Side-chain swaps in a nanobody designed against RprY

The target was the transcriptional regulatory protein RprY from Bacteroidota, possibly a single domain of it: MKSLSKLSPKENELLRLLALHENDLMPRDLALNKIWKDDNYFTSRSMDVYIAKLRKYLKDDERVEIVNIHGEGFRLITNREDEYI

The starting nanobody, numbered sequentially along its chain, was: QVQLVESGGGSVQPGGSLRLSCVVSGYTDDIFAYGWFRQVPGKGLEWVSGIDKEDGSTYYADSVKGRFTISQDNAKNTVYLQMNSLKPEDTAMYYCAAGDYDEDDGEEKIYWGKGTQVTVSS

Modelled complex:
Amino acid sequence: MKSLSKLSPKENELLRLLALHENDLMPRDLALNKIWKDDNYFTSRSMDVYIAKLRKYLKDDERVEIVNIHGEGFRLITNREDEYI
Amino acid sequence: QVQLVESGGGSVQPGGSLRLSCVVSGYTDDIFAYGWFRQVPGKGLEWVSGIDKEDGSTYYADSVKGRFTISQDNAKNTVYLQMNSLKPEDTAMYYCAAGDYDEDDGEEKIYWGKGTQVTVSS
Repeated sequence: MKSLSKLSPKENELLRLLALHENDLMPRDLALNKIWKDDNYFTSRSMDVYIAKLRKYLKDDERVEIVNIHGEGFRLITNREDEYI
Repeated sequence: QVQLVESGGGSVQPGGSLRLSCVVSGYTDDIFAYGWFRQVPGKGLEWVSGIDKEDGSTYYADSVKGRFTISQDNAKNTVYLQMNSLKPEDTAMYYCAAGDYDEDDGEEKIYWGKGTQVTVSS
């Protein structure tokens, strides 16, 4: 996780918004209006590019996954509950 | 740099068909999607249809769904809009557009053609 190697500003904002909705729906229109400042055809396609890049950065961390919720948005799923002493 | 040139516009009676073409030239490696837009004088720009360059997924505004078909031929760097069952309300200037993503700075750029006129008159 730690090569927070240089996420671009939009990648960073998108990951933060996903994390704020952890294990819940992040609506597509919310993310577009908050981060892209406009909800239109090209900003929607651009967000999918950013989601693909975030998935690539996260693919080696089995504790997290970004899933698509059928045309409504995305959800960051985390598996952190097994941390026992 | 990306350039787009539309063709295939013209006049047609209601119920008719037209096929618009958009030839894309320049550096196309970072294009992620194409779209068709239209503008009626005195109104804003309206999105009509789009296609993802990589996986070919297609998208349509509700007003054209079932009547218009977007496609691409990447070997010819050309995007098409087949317009069937045309109505007077489809009369507009039609623009081809390409979304370009700069991987390093994360900025989207939209390249636009000059447009081609479509007129549907009874």

Nothing was tested at the bench, and all structures and effects on binding are computed predictions.

The first mutant changed binder phenylalanine 32 to tyrosine in CDR1 and aspartate 105 to threonine in CDR3. Phe32 had rested on target Phe42, Arg45, Ser46 and Val49, while Asp105 had no steady partner. Together the swaps improved predicted binding, and this mutant became the incumbent, the design to beat. Tyr32 kept those contacts except Phe42, Thr105 grazed target Ser8, and binder Glu103 gained a salt bridge to target Lys56. Neither swap could be credited alone.

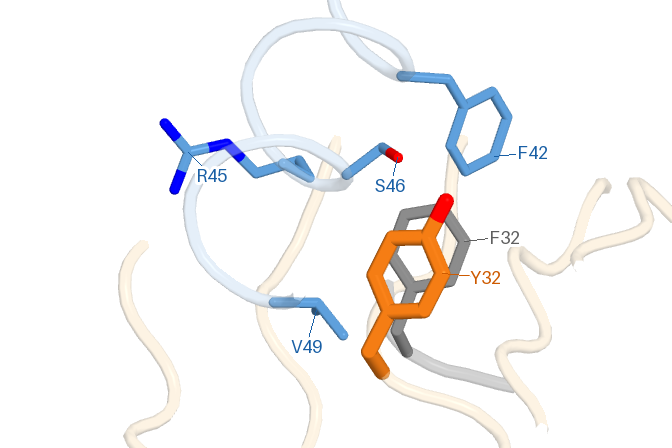
Phenylalanine 32 to tyrosine, with the old side chain gray, the new one orange, and target Phe42, Arg45, Ser46 and Val49 blue. Dashes in these pictures mark polar contacts in a single prediction; the text goes by what most predictions agree on, which may be fewer bonds.

The next mutant combined glycine 50 to tryptophan in CDR2 with tyrosine 101 to lysine in CDR3. Gly50 had brushed target Tyr41, while Tyr101 lay against target Val49 and Tyr50 and hydrogen-bonded to Glu11. Predicted affinity fell sharply, and no reliable complex emerged. Tryptophan may have been too large, or lysine ill suited to a hydrophobic patch.

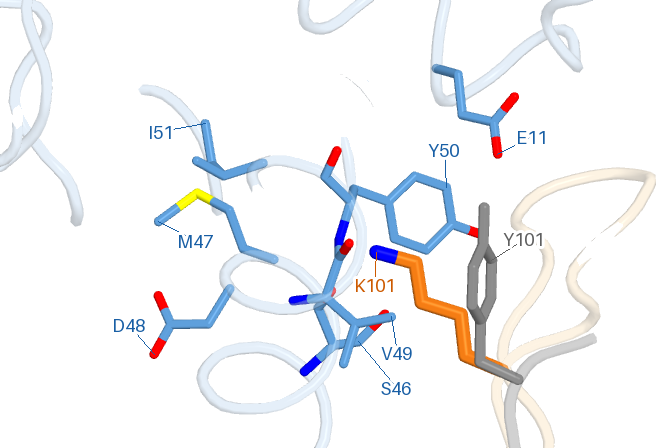
Tyrosine 101 to lysine, laid onto the earlier pose, near target Glu11, Val49 and Tyr50.

Alanine 97 to tyrosine altered a CDR3 residue that sat against target Phe42. The model suggested that this greatly hindered recognition, and it could not place the binder with confidence. A broad, rigid ring probably did not fit beside the target's own.

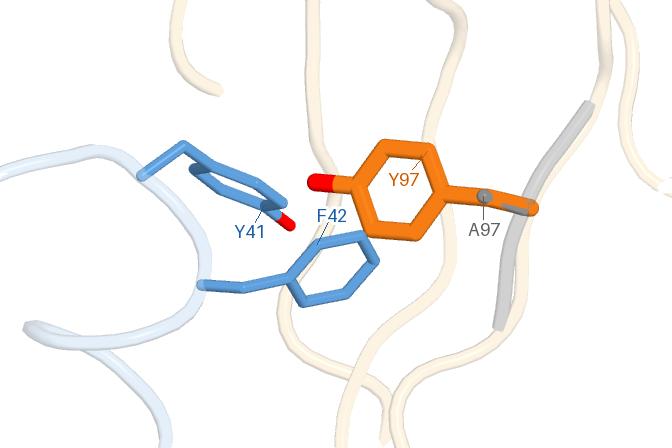
Alanine 97 to tyrosine, laid onto the earlier pose, with target Tyr41 and Phe42.

Tyrosine 34 to glutamate replaced a CDR1 residue whose backbone hydrogen-bonded to target Tyr41. The swap strongly disfavored predicted binding and left the pose uncertain. A backbone bond needs no particular side chain, so the ring may instead have supported the binder's own fold.

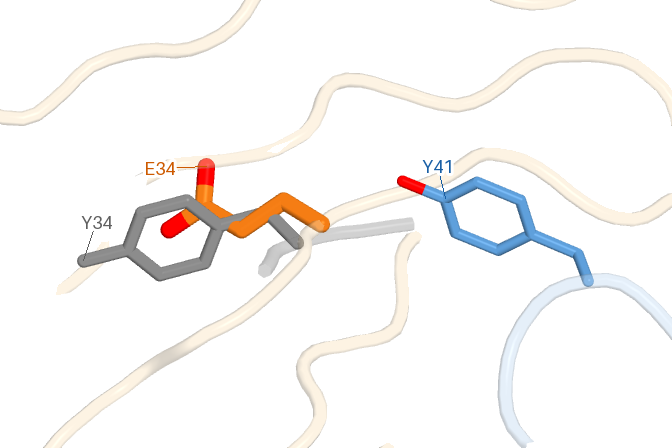
Tyrosine 34 to glutamate, with target Tyr41.

Glycine 106 to serine added a side chain where CDR3 skimmed target Ser8, Glu11 and Tyr50. Modelled engagement of the target waned. Ser106 made only glancing contact with target Ser8 and Tyr50, and may have cost the loop a conformation that glycine adopts easily.

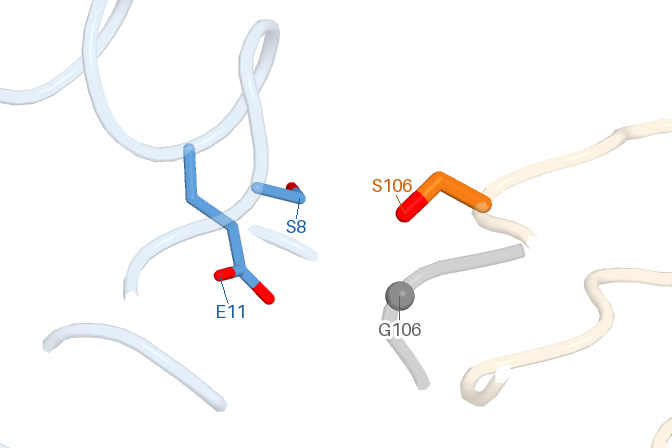
Glycine 106 to serine, with target Ser8 and Glu11.

Tyrosine 34 to phenylalanine, glycine 35 to valine and glutamate 108 to isoleucine were evaluated together. Binder Tyr34 had bonded to target Tyr41, Gly35 lightly touched target Tyr41 and Phe42, and Glu108 in CDR3 hydrogen-bonded to target Ser46 and Tyr50. This mutant was predicted to bind far more weakly than the incumbent, with no dependable pose. Isoleucine cannot make glutamate's side-chain bonds, and valine may have crowded the target's rings.

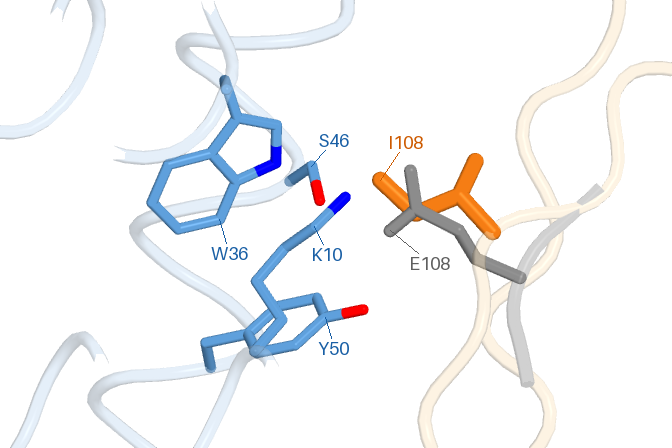
Glutamate 108 to isoleucine, laid onto the earlier pose, with target Lys10, Trp36, Ser46 and Tyr50.

Glycine 99 to alanine added a methyl group where CDR3 just reached target Phe42. In this binder it severely impaired predicted binding, and the docking became uncertain. Such a cost for so small a change suggested either very little room or a need for glycine's backbone freedom.

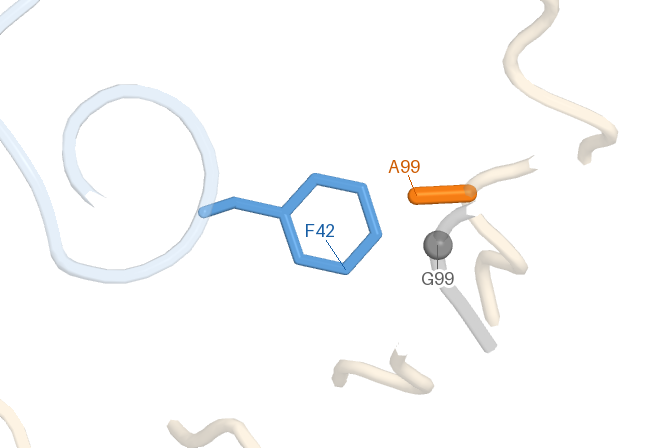
Glycine 99 to alanine, with target Phe42.

Alanine 97 to methionine was paired with glutamate 103 to serine. Ala97 had adjoined target Phe42, while Glu103 in CDR3 lay along target Lys53 and Lys56, with a backbone hydrogen bond to the former and a salt bridge to the latter. The pair greatly reduced computed affinity and yielded no trustworthy complex. Serine could not supply the salt bridge, although methionine may also have contributed.

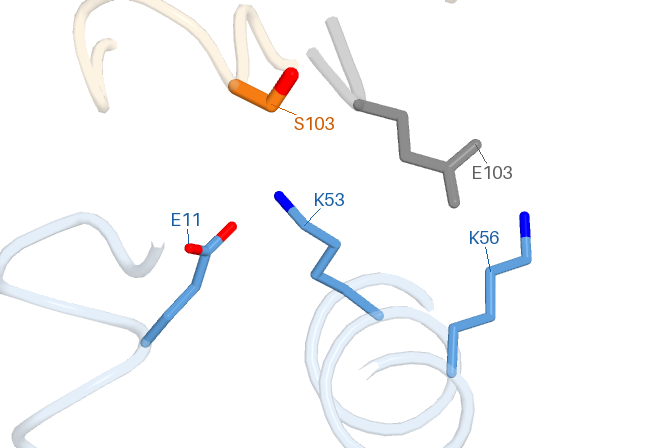
Glutamate 103 to serine, laid onto the earlier pose, with target Glu11, Lys53 and Lys56.

Tyrosine 34 to methionine and glycine 50 to isoleucine both altered neighbors of target Tyr41, which the first had bonded through its backbone and the second had grazed. The model indicated much poorer recognition and settled on no firm arrangement. Losing the ring at 34 or adding a branched side chain at 50 could each have been responsible.

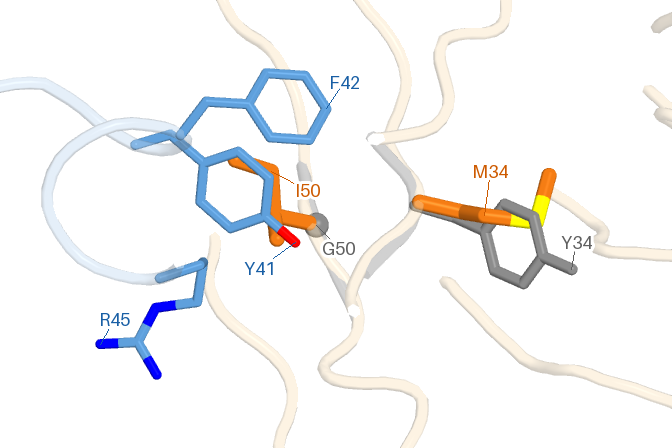
Glycine 50 to isoleucine and tyrosine 34 to methionine, laid onto the earlier pose, with target Tyr41, Phe42 and Arg45.

Tyrosine 32 to phenylalanine came with glutamate 103 to aspartate. Tyr32 had covered target Arg45, Ser46 and Val49, and Glu103 had bridged to target Lys56. The combination disfavored predicted binding. Phe32 regained target Phe42, but the shorter Asp103 paired with target Lys53 instead and approached target Glu11, where like charges probably repelled. Binder Glu108 also lost its hydrogen bond to target Tyr50.

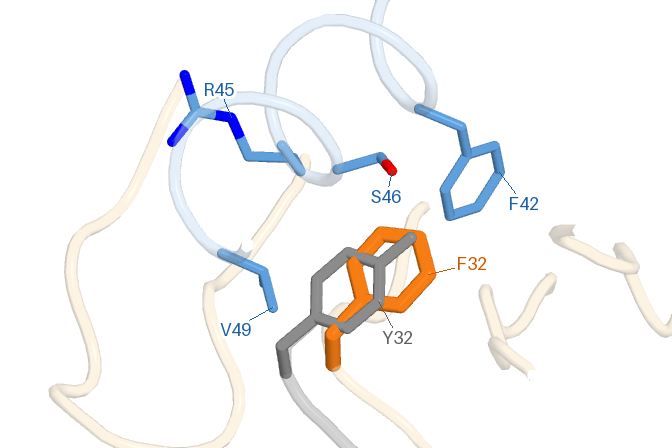
Tyrosine 32 to phenylalanine, with target Phe42, Arg45, Ser46 and Val49.

Tyrosine 32 to phenylalanine, at the same site, was next joined by glycine 106 to proline, where the glycine had skirted target Ser8, Glu11 and Tyr50. Predicted engagement weakened. Phe32 exchanged target Val49 for Phe42, and Pro106 drifted toward target Lys10, Ile35, Trp36 and Lys37. Binder Tyr101 and Glu103 lost their bonds to target Glu11 and Lys56, respectively, suggesting that proline had reshaped the loop.

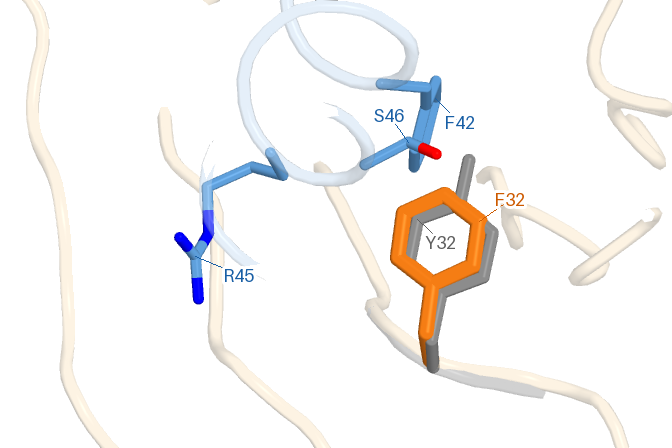
Tyrosine 32 to phenylalanine, with the old binder laid onto the new pose, beside target Phe42, Arg45 and Ser46.

Another mutant carried tyrosine 59 to aspartate, tyrosine 101 to phenylalanine and glycine 106 to leucine. Tyr59 in CDR2 had leaned on target Tyr41 and Arg45, hydrogen-bonding to the latter. Tyr101 had contacted target Glu11, Val49 and Tyr50, and Gly106 had lain near target Ser8. Binding was expected to be much weaker than the incumbent's. Asp59 scarcely reached target Tyr41, Phe101 shifted to target Tyr50 and Lys53, and Leu106 met target Ser8. The binder also lost its backbone bond to target Tyr41 and its bridge to Lys56, so both ends of the interface had apparently loosened.

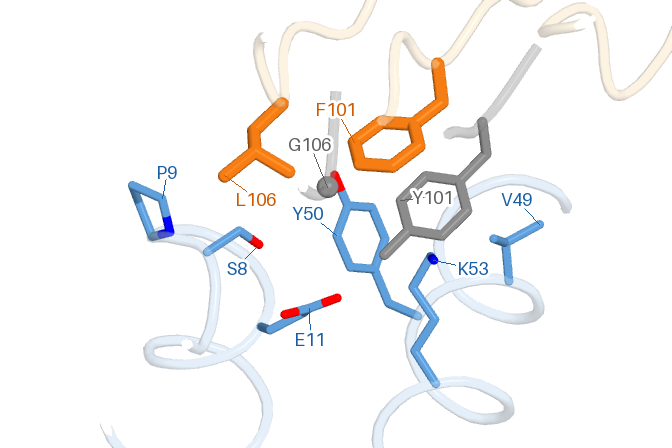
Tyrosine 101 to phenylalanine and glycine 106 to leucine, with target Ser8, Glu11, Val49, Tyr50 and Lys53.

Glycine 50 to glutamate and aspartate 52 to serine moved a negative charge within CDR2. Gly50 had grazed target Tyr41, and Asp52 had formed a salt bridge with target Arg45. The swaps greatly impaired predicted binding. Glu50 met target Phe42 and bonded to the backbone of Arg45, while Ser52 touched that arginine without a salt bridge. Binder Tyr34, Trp47 and Ile51 all lost their hold on target Tyr41, perhaps because a carboxylate suited this aromatic pocket poorly.

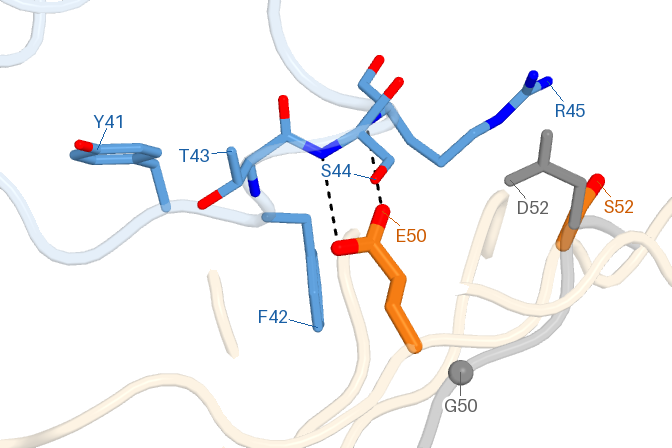
Glycine 50 to glutamate and aspartate 52 to serine, with target Tyr41, Phe42 and Arg45.

Tyrosine 101 to isoleucine removed the ring that lay on target Val49 and Tyr50 and bonded to Glu11. The swap enhanced computed affinity, and this mutant became the incumbent. Ile101 fitted against target Ser46, Val49 and Tyr50, and binder Tyr32 gained a hydrogen bond to the backbone of target Phe42. Compact hydrophobic packing apparently outweighed the loss of polar links to target Glu11, Tyr50 and Lys56.

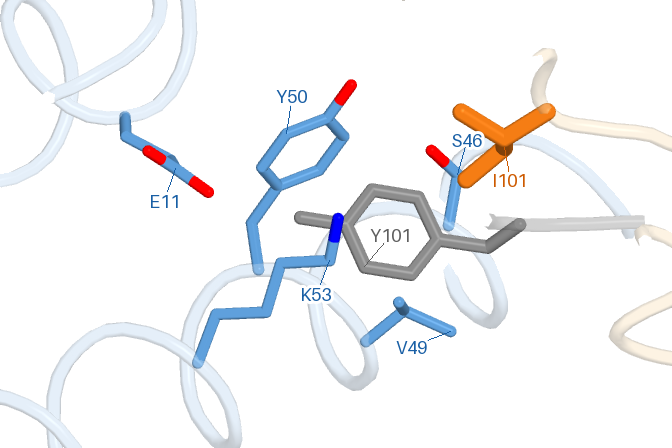
Tyrosine 101 to isoleucine, with target Glu11, Ser46, Val49, Tyr50 and Lys53.

Tyrosine 34 to phenylalanine accompanied aspartate 52 to tryptophan, at residues that had bonded to target Tyr41 and bridged to target Arg45, respectively. The model suggested that the pair hindered recognition. Phe34 preserved the backbone bond, while Trp52 spread over target Arg45, Asp48 and Val49. The extra packing probably did not repay the lost salt bridge.

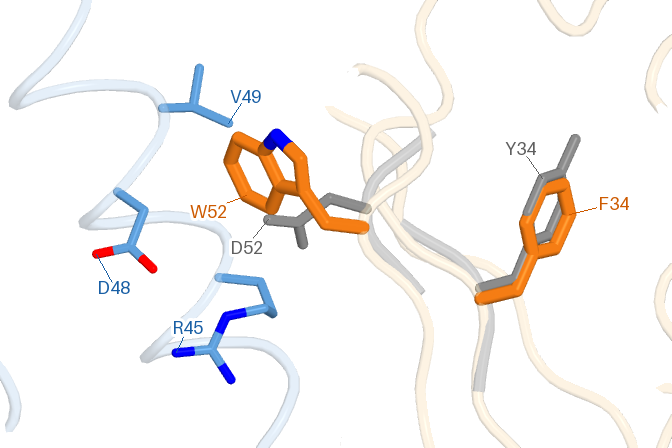
Aspartate 52 to tryptophan and tyrosine 34 to phenylalanine, with target Arg45, Asp48 and Val49.

Glycine 106 to tyrosine and glutamate 108 to tyrosine put two rings into CDR3. Gly106 had brushed target Tyr50, while Glu108 now bridged to target Lys10 and hydrogen-bonded to Trp36 and Ser46. The swaps heavily disfavored predicted binding. Tyr106 reached target Ser8 and Pro9 and made a backbone bond to Tyr50, and Tyr108 rested on target Trp36 and Thr43. These contacts seemed a poor substitute for the glutamate's polar network.

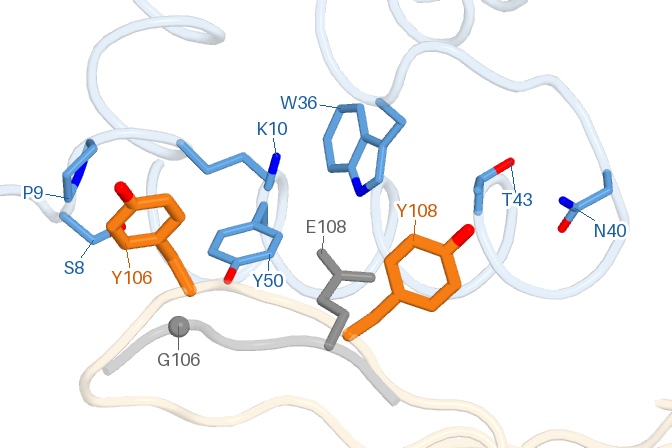
Glutamate 108 to tyrosine and glycine 106 to tyrosine, with target Ser8, Pro9, Lys10, Trp36, Thr43 and Tyr50.

Tyrosine 32 to phenylalanine was then combined with glycine 35 to asparagine. Tyr32 had bonded to the backbone of target Phe42 and covered Arg45, Ser46 and Val49, while Gly35 lay beside target Tyr41 and Phe42. Modelled engagement dropped steeply, leaving no convincing pose. Other Phe32 mutants had still docked, so crowding by asparagine was the likelier cause.

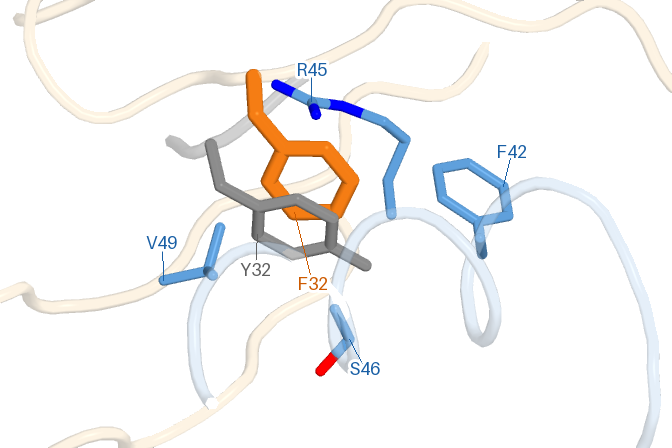
Tyrosine 32 to phenylalanine, with target Phe42, Arg45, Ser46 and Val49.

Glycine 50 to phenylalanine, lysine 53 to valine and alanine 97 to lysine were evaluated together. Gly50 had hardly touched target Tyr41, binder Lys53 in CDR2 had no lasting contact, and Ala97 adjoined target Phe42. This mutant was predicted to bind more strongly than the incumbent and replaced it. Phe50 nestled against target Tyr41 and Phe42, Lys97 lay along Phe42, and Val53 found no steady partner, while binder Tyr32 and Tyr34 lost their hydrogen bonds to those two target residues. A flat ring may have filled the space at 50, and a flexible lysine may have fitted where tyrosine could not, but no swap was tested alone.

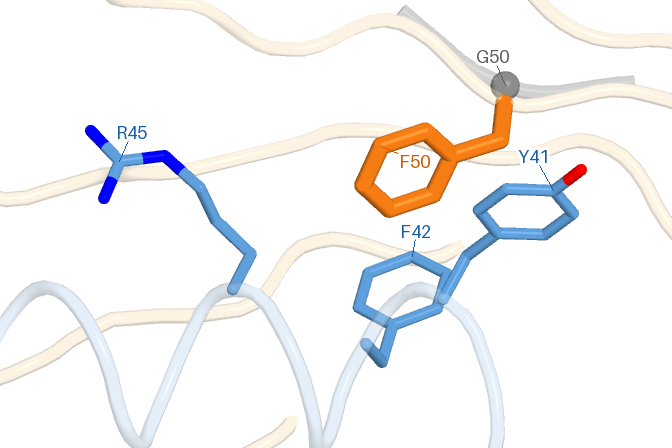
Glycine 50 to phenylalanine, with the old binder laid onto the new pose, beside target Tyr41, Phe42 and Arg45.

Tyrosine 32 to phenylalanine and phenylalanine 50 to glycine were joined by glutamate 108 to aspartate. Tyr32 had covered target Phe42, Arg45, Ser46 and Val49, Phe50 had met target Tyr41 and Phe42, and Glu108 had bonded to target Ser46 and Tyr50. The swaps severely impaired predicted binding. Phe32 kept the same neighbors and Asp108 bonded to target Trp36, Ser46 and Tyr50, but Gly50 only grazed target Tyr41, and binder Glu103 lost its bonds to target Lys53 and Lys56. Lost aromatic packing plausibly explained part of the decline.

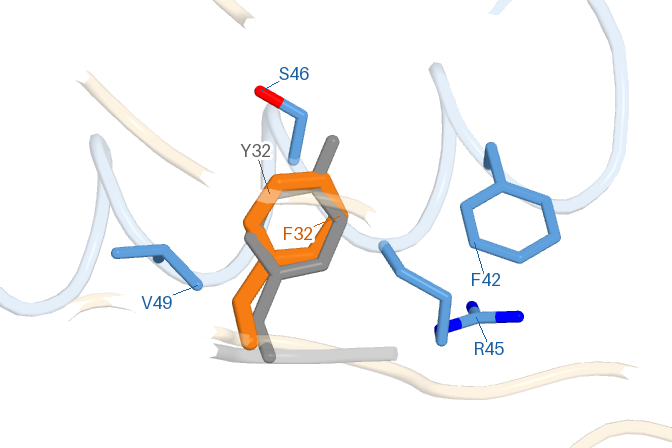
Tyrosine 32 to phenylalanine, with target Phe42, Arg45, Ser46 and Val49.

The best design carried Tyr32, Phe50, Val53, Lys97, Ile101 and Thr105. It had a confidently modelled interface and was predicted to bind far better than the starting nanobody: QVQLVESGGGSVQPGGSLRLSCVVSGYTDDIYAYGWFRQVPGKGLEWVSFIDVEDGSTYYADSVKGRFTISQDNAKNTVYLQMNSLKPEDTAMYYCKAGDIDEDTGEEKIYWGKGTQVTVSS

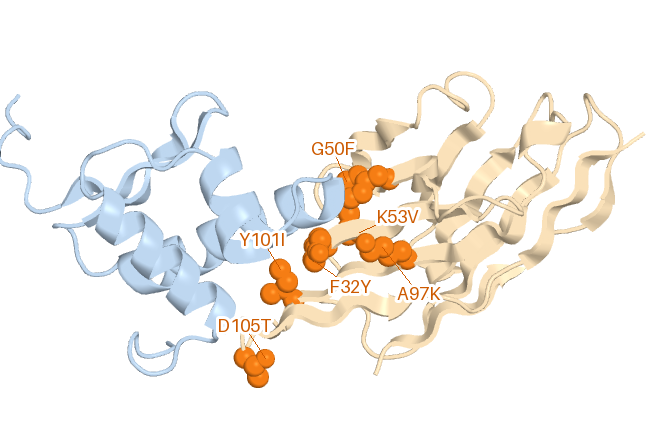
The final complex, with the target pale blue, the binder pale orange and the side chains that differ from the start as orange spheres.

The predictions favored a largely aromatic enclosure for target Tyr41 and Phe42, formed by binder Tyr32, Ala33, Phe37, Trp47, Phe50, Tyr59 and Lys97, and a compact hydrophobic residue, Ile101, against target Val49 and Tyr50. Around this core they favored acidic side chains: binder Asp52 and Glu54 for target Arg45, Glu103 for target Lys56, and Glu108 for hydrogen bonds to target Ser46 and Tyr50. They argued against replacing binder Gly99 or Gly106, or placing glutamate at 34 or tyrosine at 97. Less directly, since these swaps came with others, they also argued against enlarging binder Gly35, putting a charge at 50, and removing or shortening the acidic side chains at 52, 103 and 108.